Redesigning a minibinder against DarP

The binder covers a mostly helical patch on DarP, a dual-action ribosomal maturation protein from a gammaproteobacterium, where alanines and valines lie among acidic and basic side chains. The binding verdicts here rest on computed structures and computed assessments of their interfaces, with nothing measured.

Target sequence: MRRRQIPGEPPPPSKGELRRRALALQELGDQLIDGPESLLAGLSLPEKLQDAIAQARRIRSHGALLRQRRYVAKLLRDLDAGPVQAALGALDATTRQDAARFRHAERWRDRLIDEGDPAIDAFLASCPGADRAVLAELVVRAVAERAGAGPAGAARALFRRVRELLEATTRAAADGPAPHARIDP

Starting binder: SEEEARREFEREIRELVETRGPDPDRIGDAVKRWIRRQERERGLPEDRLWRMALRFLRRYPAAR

The two are predicted to dock like this:
């Protein structure tokens, strides 16, 4: 049963809340230490925190790493971590969305190679701006690559084109043409 | 006829693989040359020719 609050004062955090906050800061620090450089490049981290993260990444001793991770978490608590945590959360959501888009393009590539014409028909229904002959040629080369030996990039070329087409279709659905695409005669 | 075009394709691809190996770029180029020839000589639609080629290649073992 909760105690009645004193009017005009914020309620004190529970013991469970304090523990959750401490764990969240440690997890945030761990995400910064273990995350990709591209994630960190999107953040405006204080220099002291950047240096602490760089130090943590160089440590190979388990005990020393644990101490450095605690120091990173302390810096996050001692600084106003709210804007940094919000920015990291936004970058993490973008990273997950990019990963999902990557896997989606991979699935299409594999389906095009495995199924052939029915997959090409299905893909063009979802990406009507695609040139069928160009896509068919890429699929032909990728199918021949699977049938043959050697390190050819035909499946990679098909993947790149599929990803470009999927991205262009998404952009067309969300936005109009680029502002500088038209020049009057 | 379309059947003649298909048999010609299959012979050309088998010969290419036997003489030059199963290189994806060589096979892709051979498919494009065959398509242009069949369009010119038999009036067959490009889209149909791509479908014929892909159907064969998906079933063709590279090591024949």
């Amino acid at each position: 049963m909760r105690r009645r609050q004193i009017p005009g004062e914020p309620p004190p955090p529970s013991k469970g809340e304090l523990r959750r906050r401490a764990l969240a800061l440690q997890e945030l620090g761990d995400q910064l230490i273990d995350g990709p450089e591209s994630l960190l490049a999107g953040l405006s981290l204080p220099e002291k925190l950047q240096d602490a993260i760089a130090q943590a990444r160089r440590i190979r001793s388990h005990g020393a790493l644990l101490r450095q991770r605690r120091y990173v978490a302390k810096l996050l608590r001692d600084l106003d971590a709210g804007p940094v945590q919000a920015a990291l959360g936004a970058l993490d959501a973008t990273t997950r969305q990019d990963a999902a888009r990557f896997r989606h393009a991979e699935r299409w590539r594999d389906r095009l190679i495995d199924e052939g014409d029915p997959a090409i028909d299905a893909f063009l229904a979802s990406c009507p701006g695609a040139d069928r002959a160009v896509l068919a040629e890429l699929v032909v080369r990728a199918v021949a690559e699977r049938a043959g030996a050697g390190p050819a990039g035909a499946a990679r070329a098909l993947f790149r084109r599929v990803r470009e087409l999927l991205e262009a279709t998404t952009r067309a659905a969300a936005d109009g043409p680029a502002p500088h695409a038209r020049i009057d005669p | 006829s379309e059947e003649e075009a298909r048999r010609e394709f299959e012979r050309e691809i088998r010969e290419l693989v036997e003489t030059r190996g199963p290189d994806p770029d060589r096979i892709g180029d051979a498919v494009k040359r065959w398509i242009r020839r069949q369009e010119r000589e038999r009036g067959l639609p490009e889209d149909r020719l791509w479908r014929m080629a892909l159907r064969f290649l998906r079933r063709y073992p590279a090591a024949r």

The binder has 64 residues and faces the target with its second and third helices. Every residue numbered above 100 belongs to the target. Each trial modifies the incumbent, the best design so far, and is judged against it.

1. Problem: Say whether Asp25 to Tyr in helix 2, with Glu46 to Ile in helix 3, is predicted to hurt or help binding. Solution: It hurts, and the variant cannot be placed reliably on the target. Asp25 makes a salt bridge and a backbone hydrogen bond with target Arg141, while Glu46 only grazes Ala133. Tyrosine cannot supply the negative charge, a plausible cause, but the two replacements are not tested apart.

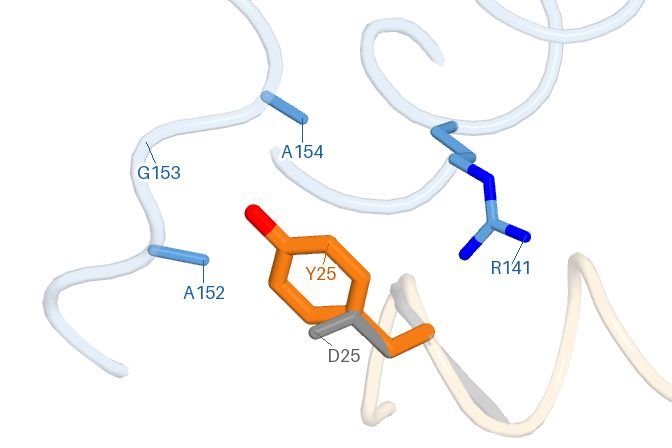
Asp25 to Tyr overlaid on the incumbent's pose near Arg141 and Ala154, with the old side chain gray, the new one orange and target residues blue. In every panel, a dashed line is a polar contact in that particular model; the discussion ignores those that don't recur across predictions.

2. Problem: Is Pro22 to Phe in a loop, with Arg51 to Asp in helix 3, likely to strengthen binding? Solution: No, it probably weakens it, leaving the binding position uncertain. Pro22 just brushes Ala144, whereas Arg51 lies against Asp117 and forms a salt bridge with Asp121. An aspartate would bring negative charge to those acids and might be repelled, though the bulky phenylalanine could also contribute.

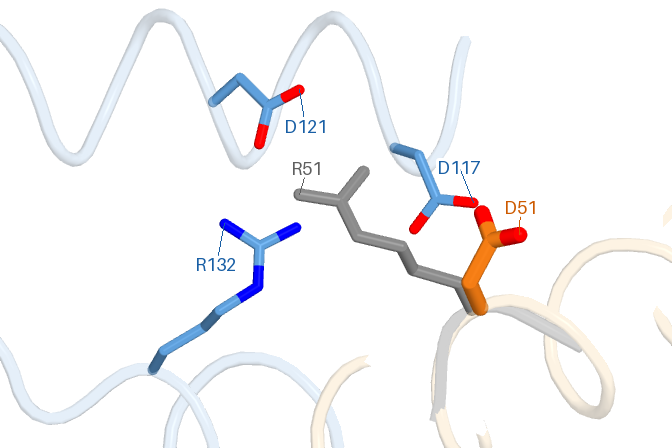
Arg51 to Asp overlaid on the incumbent's pose, with target Asp117, Asp121 and Arg132.

3. Problem: Relative to the incumbent, would Asp47 to Ser in helix 3 be expected to raise or lower binding? Solution: Lower it, most likely, and no dependable pose emerges. Asp47 forms a salt bridge with target Arg132. Serine is short and neutral, so this lone replacement suggests that an acid is useful here.

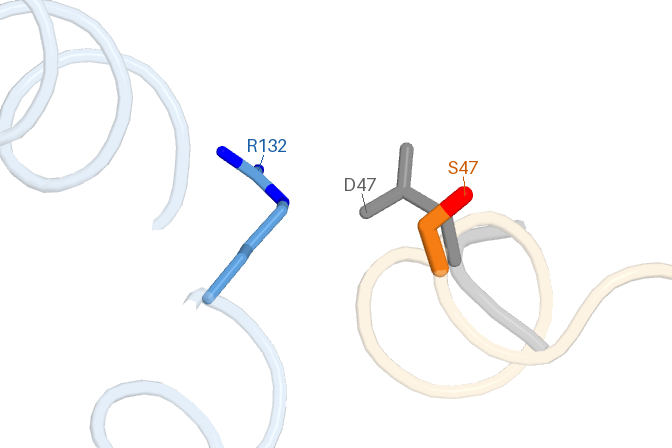
Asp47 to Ser beside target Arg132.

4. Problem: Might Leu54 to Tyr and Leu57 to Phe, both in helix 3, make this a weaker binder? Solution: Yes, it is predicted to be weaker, with no trustworthy placement. Leu54 nestles among Gly116, Val139, Val140 and Val143, and Leu57 rests on Val140. Aromatic rings may be too large for this shallow hydrophobic surface, although either replacement could be responsible.

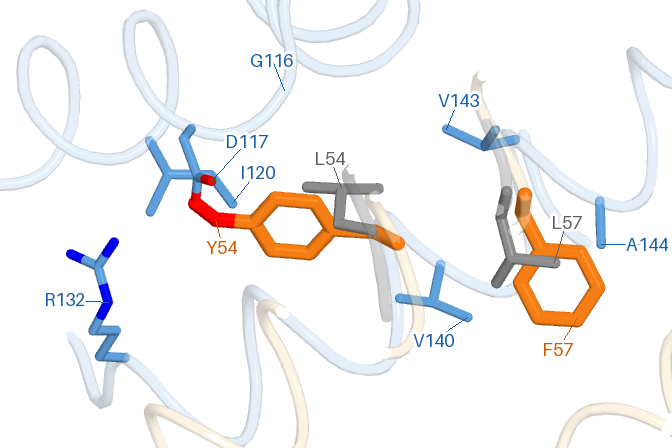
Leu54 to Tyr and Leu57 to Phe, with target residues including Gly116, Val140 and Val143.

5. Problem: Indicate whether Asp47 to Glu in helix 3 raises, lowers or preserves predicted binding. Solution: It roughly preserves it, and the incumbent stays. Glutamate keeps the salt bridge with Arg132 and also lies against that residue. Set beside the serine result, this suggests that charge matters more than length at position 47.

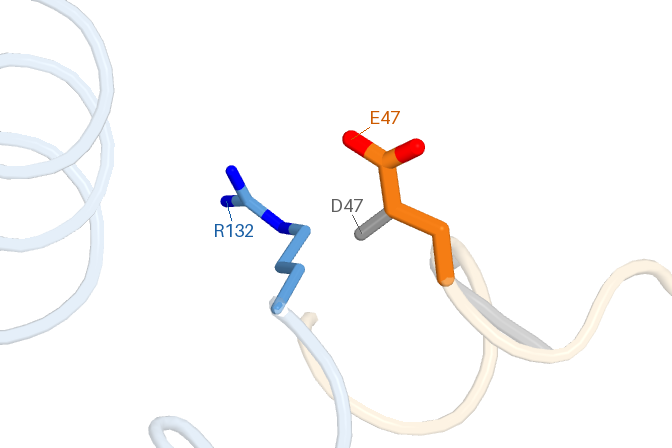
Asp47 to Glu beside target Arg132.

6. Problem: Say whether Arg51 to Asn with Arg58 to Leu, both in helix 3, is expected to hurt or help. Solution: It hurts, and the modelled arrangement becomes unreliable. Asparagine gives up the charge that pairs Arg51 with Asp121. Arg58 hydrogen-bonds to the backbone of Asp114 and leans on Glu115 and Val143; a leucine side chain could offer packing but no hydrogen bond. This trial cannot separate the two losses.

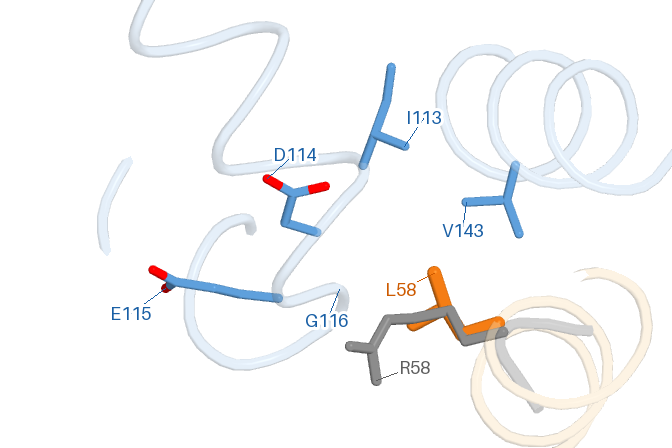
Arg58 to Leu overlaid on the incumbent's pose, near target Asp114, Glu115 and Val143.

7. Problem: Is Pro24 to Arg with Val31 to Tyr, both in helix 2, likely to strengthen binding? Solution: No, it probably weakens it, and the binder finds no convincing position. Pro24 fits against Ala144 and Glu145, and Val31 against Val140. Both newcomers are much larger, so crowding at either site is a reasonable guess.

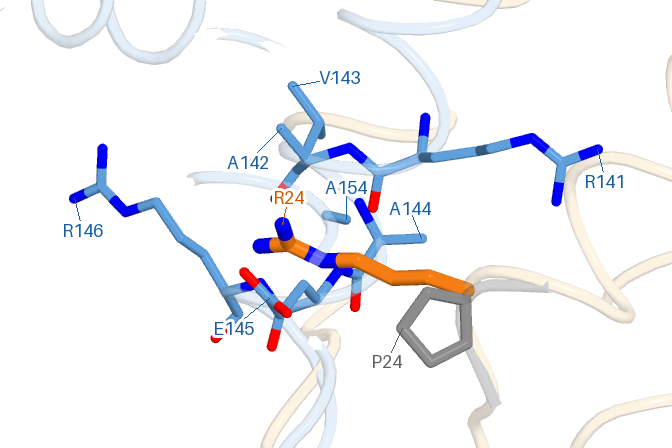
Pro24 to Arg overlaid on the incumbent's pose, near target Arg141, Ala144 and Glu145.

8. Problem: Would Lys32 to Glu in helix 2, with Ala62 to Ile in the terminal loop, be expected to raise or lower binding? Solution: Lower it, most likely, with the pose left in doubt. Lys32 forms a salt bridge with Glu137, though it also sits near the positive Arg141. Reversing its charge could suit the arginine but would set acid against acid at Glu137. Ala62 hardly reaches Ala147, and its share in the result is unknown.

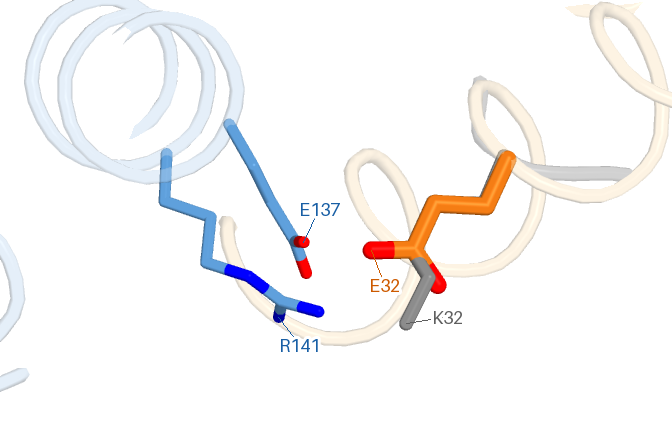
Lys32 to Glu overlaid on the incumbent's pose, with target Glu137 and Arg141.

9. Problem: Might Arg55 to Leu in helix 3 make this a weaker binder? Solution: Yes, weaker by prediction, and without a credible pose. Arg55 makes only glancing contact with Asp117, so direct contacts do not explain the loss. Positive charge near this acidic part of the target may help at a distance.

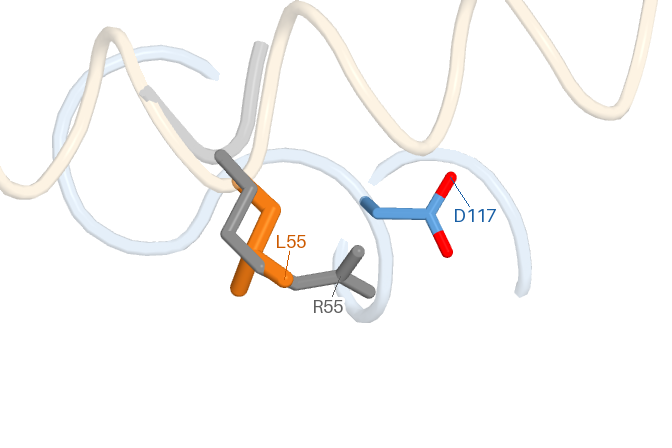
Arg55 to Leu beside target Asp117.

10. Problem: Indicate whether Leu54 to Ala in helix 3 raises, lowers or preserves predicted binding. Solution: It lowers it, and the binder can no longer be located with confidence. Alanine's methyl group is probably too small to cover Gly116, Val139, Val140 and Val143 as leucine does. Because this replacement comes alone, it speaks directly for the value of Leu54.

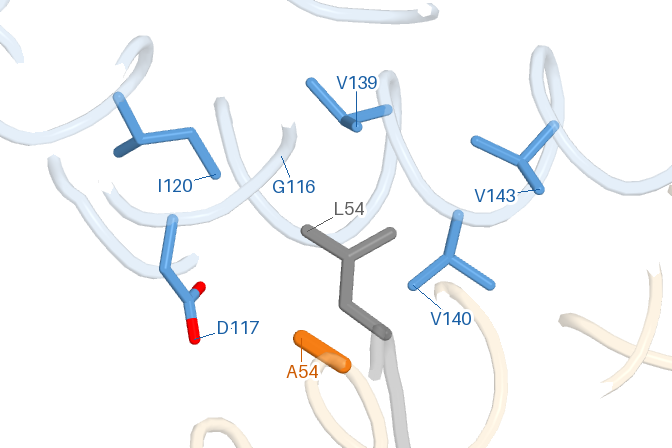
Leu54 to Ala, with target residues including Gly116, Val139, Val140 and Val143.

11. Problem: Say whether Leu57 to Ile in helix 3 is predicted to hurt or help. Solution: It helps, and the variant becomes the incumbent. Leucine rests on Val140, whereas isoleucine settles against Val143 and Ala144. The two are equal in size, but isoleucine branches nearer the backbone, a shape that seems to fit this nonpolar stretch better.

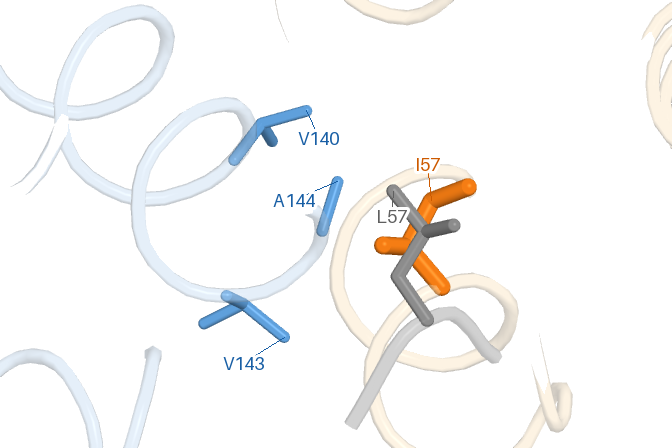
Leu57 to Ile, with target Val140, Val143 and Ala144.

12. Problem: Is Arg51 to Tyr in helix 3, with Ala62 to Lys in the terminal loop, likely to strengthen binding? Solution: No, it probably weakens it, and the placement is unreliable. Tyrosine cannot reproduce the salt bridge from Arg51 to Asp121, while lysine brings length and charge to a position that only skims Ala147. The lost bridge is a natural suspect, but neither replacement is isolated.

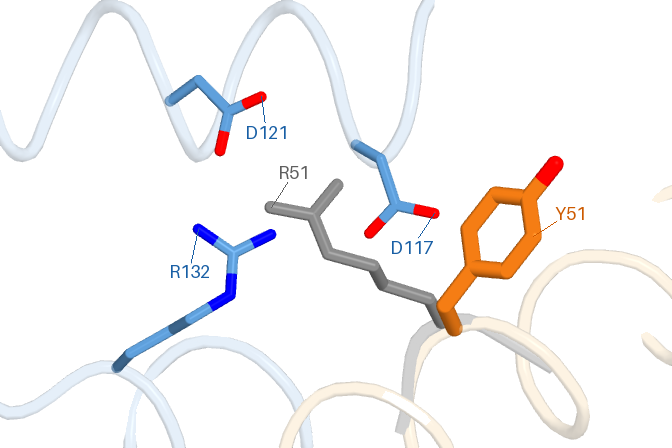
Arg51 to Tyr overlaid on the incumbent's pose, with target Asp117, Asp121 and Arg132.

13. Problem: Relative to the incumbent, would Tyr60 to Leu in the terminal loop be expected to raise or lower binding? Solution: Raise it, most likely by a large margin, so Leu60 is carried forward. Tyr60 has no steady contact with the target, and leucine merely brushes Ala147. Elsewhere, binder Pro22 now lies against Ala147 and Gly148. The new side chain's own contact hardly explains so large a gain; removing the ring may let the neighboring loop settle closer.

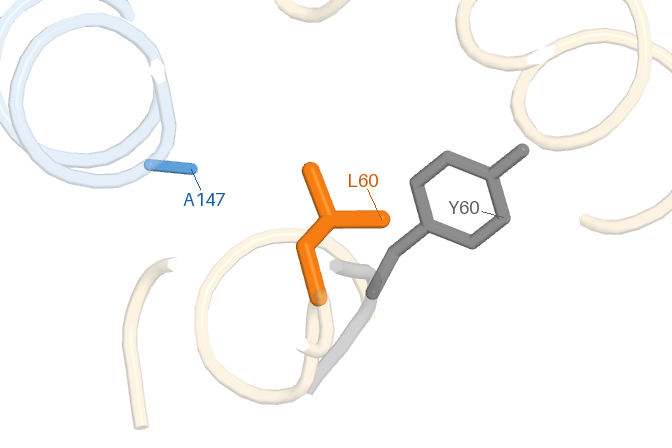
Tyr60 to Leu near target Ala147.

14. Problem: Might Pro24 to His and Ile27 to Glu, both in helix 2, make this a weaker binder? Solution: Yes, it is predicted to be far weaker, with no dependable pose. Pro24 by now sits against Arg141 and Glu145, and Ile27 covers Ala144. Glutamate would press a charge against that nonpolar alanine, while histidine exchanges proline's compact ring for a larger polar one. Either or both could do the damage.

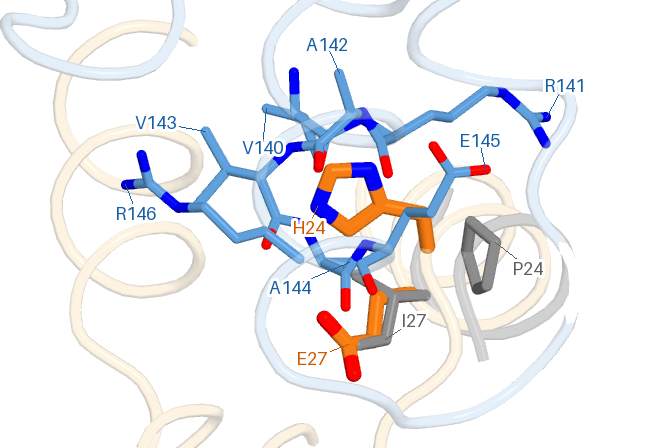
Pro24 to His and Ile27 to Glu overlaid on the incumbent's pose, near target Arg141, Ala144 and Glu145.

15. Problem: Indicate whether Pro22 to Thr in its loop, with Val31 to Ser in helix 2, raises, lowers or preserves predicted binding. Solution: It raises it, and both replacements join the incumbent. Threonine keeps proline's contacts with Ala147 and Gly148 and adds Ala144. Position 31 only grazes Val140, before and after. Meanwhile Asp25 recovers its backbone hydrogen bond to Arg141, Glu46 meets Ala133, and Ile57 reaches Val140. The binder appears to seat more snugly overall, but the credit belongs to the pair.

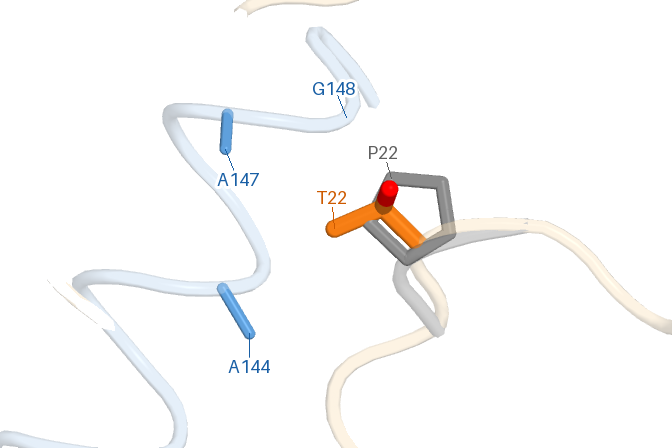
Pro22 to Thr, with target Ala144, Ala147 and Gly148.

16. Problem: Say whether Arg51 to Asn in helix 3, this time alone, is expected to hurt or help. Solution: It hurts. Asparagine still touches Asp117 but loses the salt bridge to Asp121, and Ile57 slips off Val140. Binder Arg55 picks up a salt bridge with Asp117, and position 51 no longer holds a positive charge near Arg132, yet these apparently do not compensate. Arginine's reach to Asp121 seems worth keeping, in line with the other variants here.

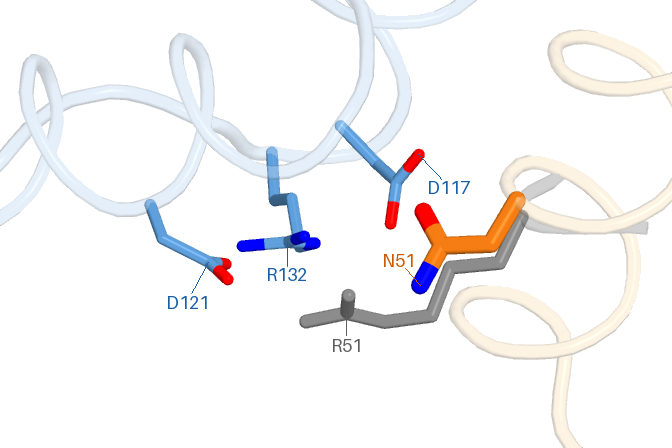
Arg51 to Asn, with target Asp117, Asp121 and Arg132.

17. Problem: Is Arg58 to Asp in helix 3 likely to strengthen binding? Solution: No, it probably weakens it greatly. Arg58 hydrogen-bonds to the Asp114 backbone and stretches across Glu115, Gly116 and Val143. Aspartate abandons these contacts for a salt bridge with Arg146, and the pose shifts. Asp25 also loses its backbone hydrogen bond to Arg141, and Ile57 its contact with Val140. A new salt bridge seems poor payment for the displaced interface.

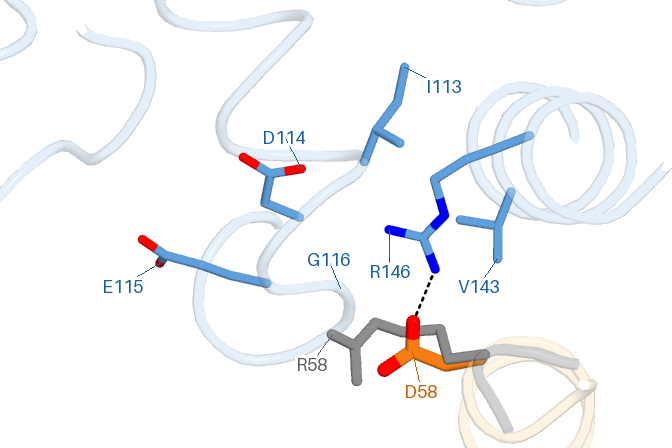
Arg58 to Asp, with target residues including Asp114, Glu115, Val143 and Arg146.

18. Problem: Would Ala63 to Arg in the terminal loop be expected to raise or lower binding? Solution: Neither; binding likely stays about the same, and Ala63 remains. Both residues lie against Gly148 and make a backbone-to-backbone hydrogen bond with Ala147. That bond needs no particular side chain, which may explain the tolerance.

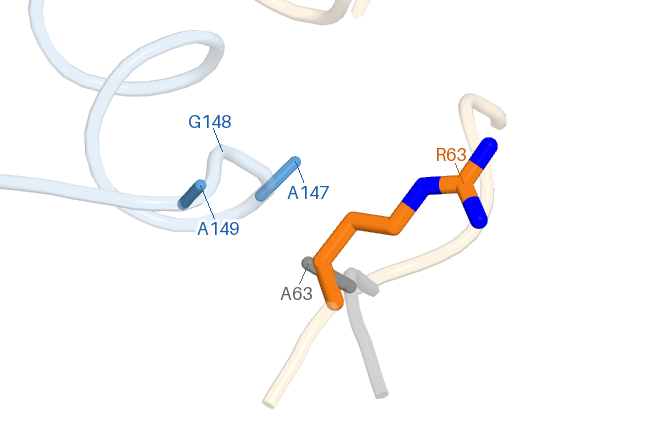
Ala63 to Arg, with target Ala147, Gly148 and Ala149.

The best design overall comes from trial 15 and carries Pro22 to Thr, Val31 to Ser, Leu57 to Ile and Tyr60 to Leu. It is predicted to bind far better than the starting design, with a confidently modelled interface.

Final binder: SEEEARREFEREIRELVETRGTDPDRIGDASKRWIRRQERERGLPEDRLWRMALRFIRRLPAAR

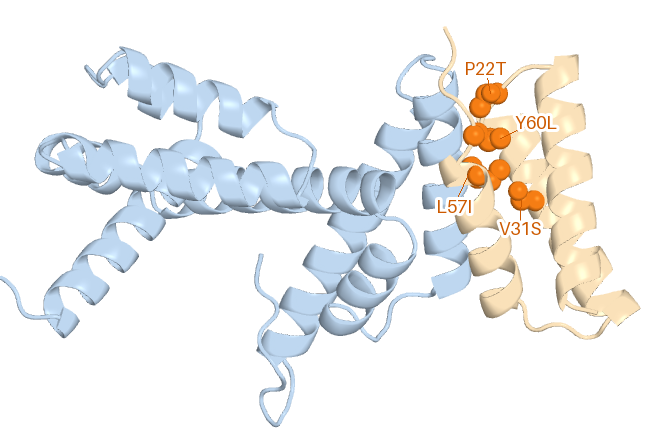
The final complex, with the target pale blue, the binder pale orange and the side chains that differ from the start as orange spheres.

The predictions favor a closely fitted hydrophobic center. Leu54 covers target Gly116, Val139 and Val140, Ile57 covers Val140, Val143 and Ala144, and Ile27 adds to the contact with Ala144. Trp50 spans Ala133, Ala136, Glu137 and Val140, though no trial tests it. Medium-sized aliphatic side chains look best at 54 and 57.

Around that center, the predictions favor long, positive side chains toward the target's acidic stretch: Arg51 for Asp121, Arg55 near Asp117 and Arg58 for the Asp114 backbone. Position 47 suits either acid near Arg132, although the final model shows contact there without a salt bridge. Asp25 and Asp29 pair with Arg141, and Lys32 with Glu137, but none of these is tested alone. Near Ala147 and Gly148, leucine is preferred to tyrosine at 60, Thr22 is favored together with Ser31, and position 63 accepts alanine or arginine.

The modelled results argue against shrinking Leu54, neutralizing position 47, and stripping the charge from Arg51, Arg55 or Arg58. Paired trials also caution against aromatic rings at 54 and 57, larger residues at 24, and an acid at 27 or 32.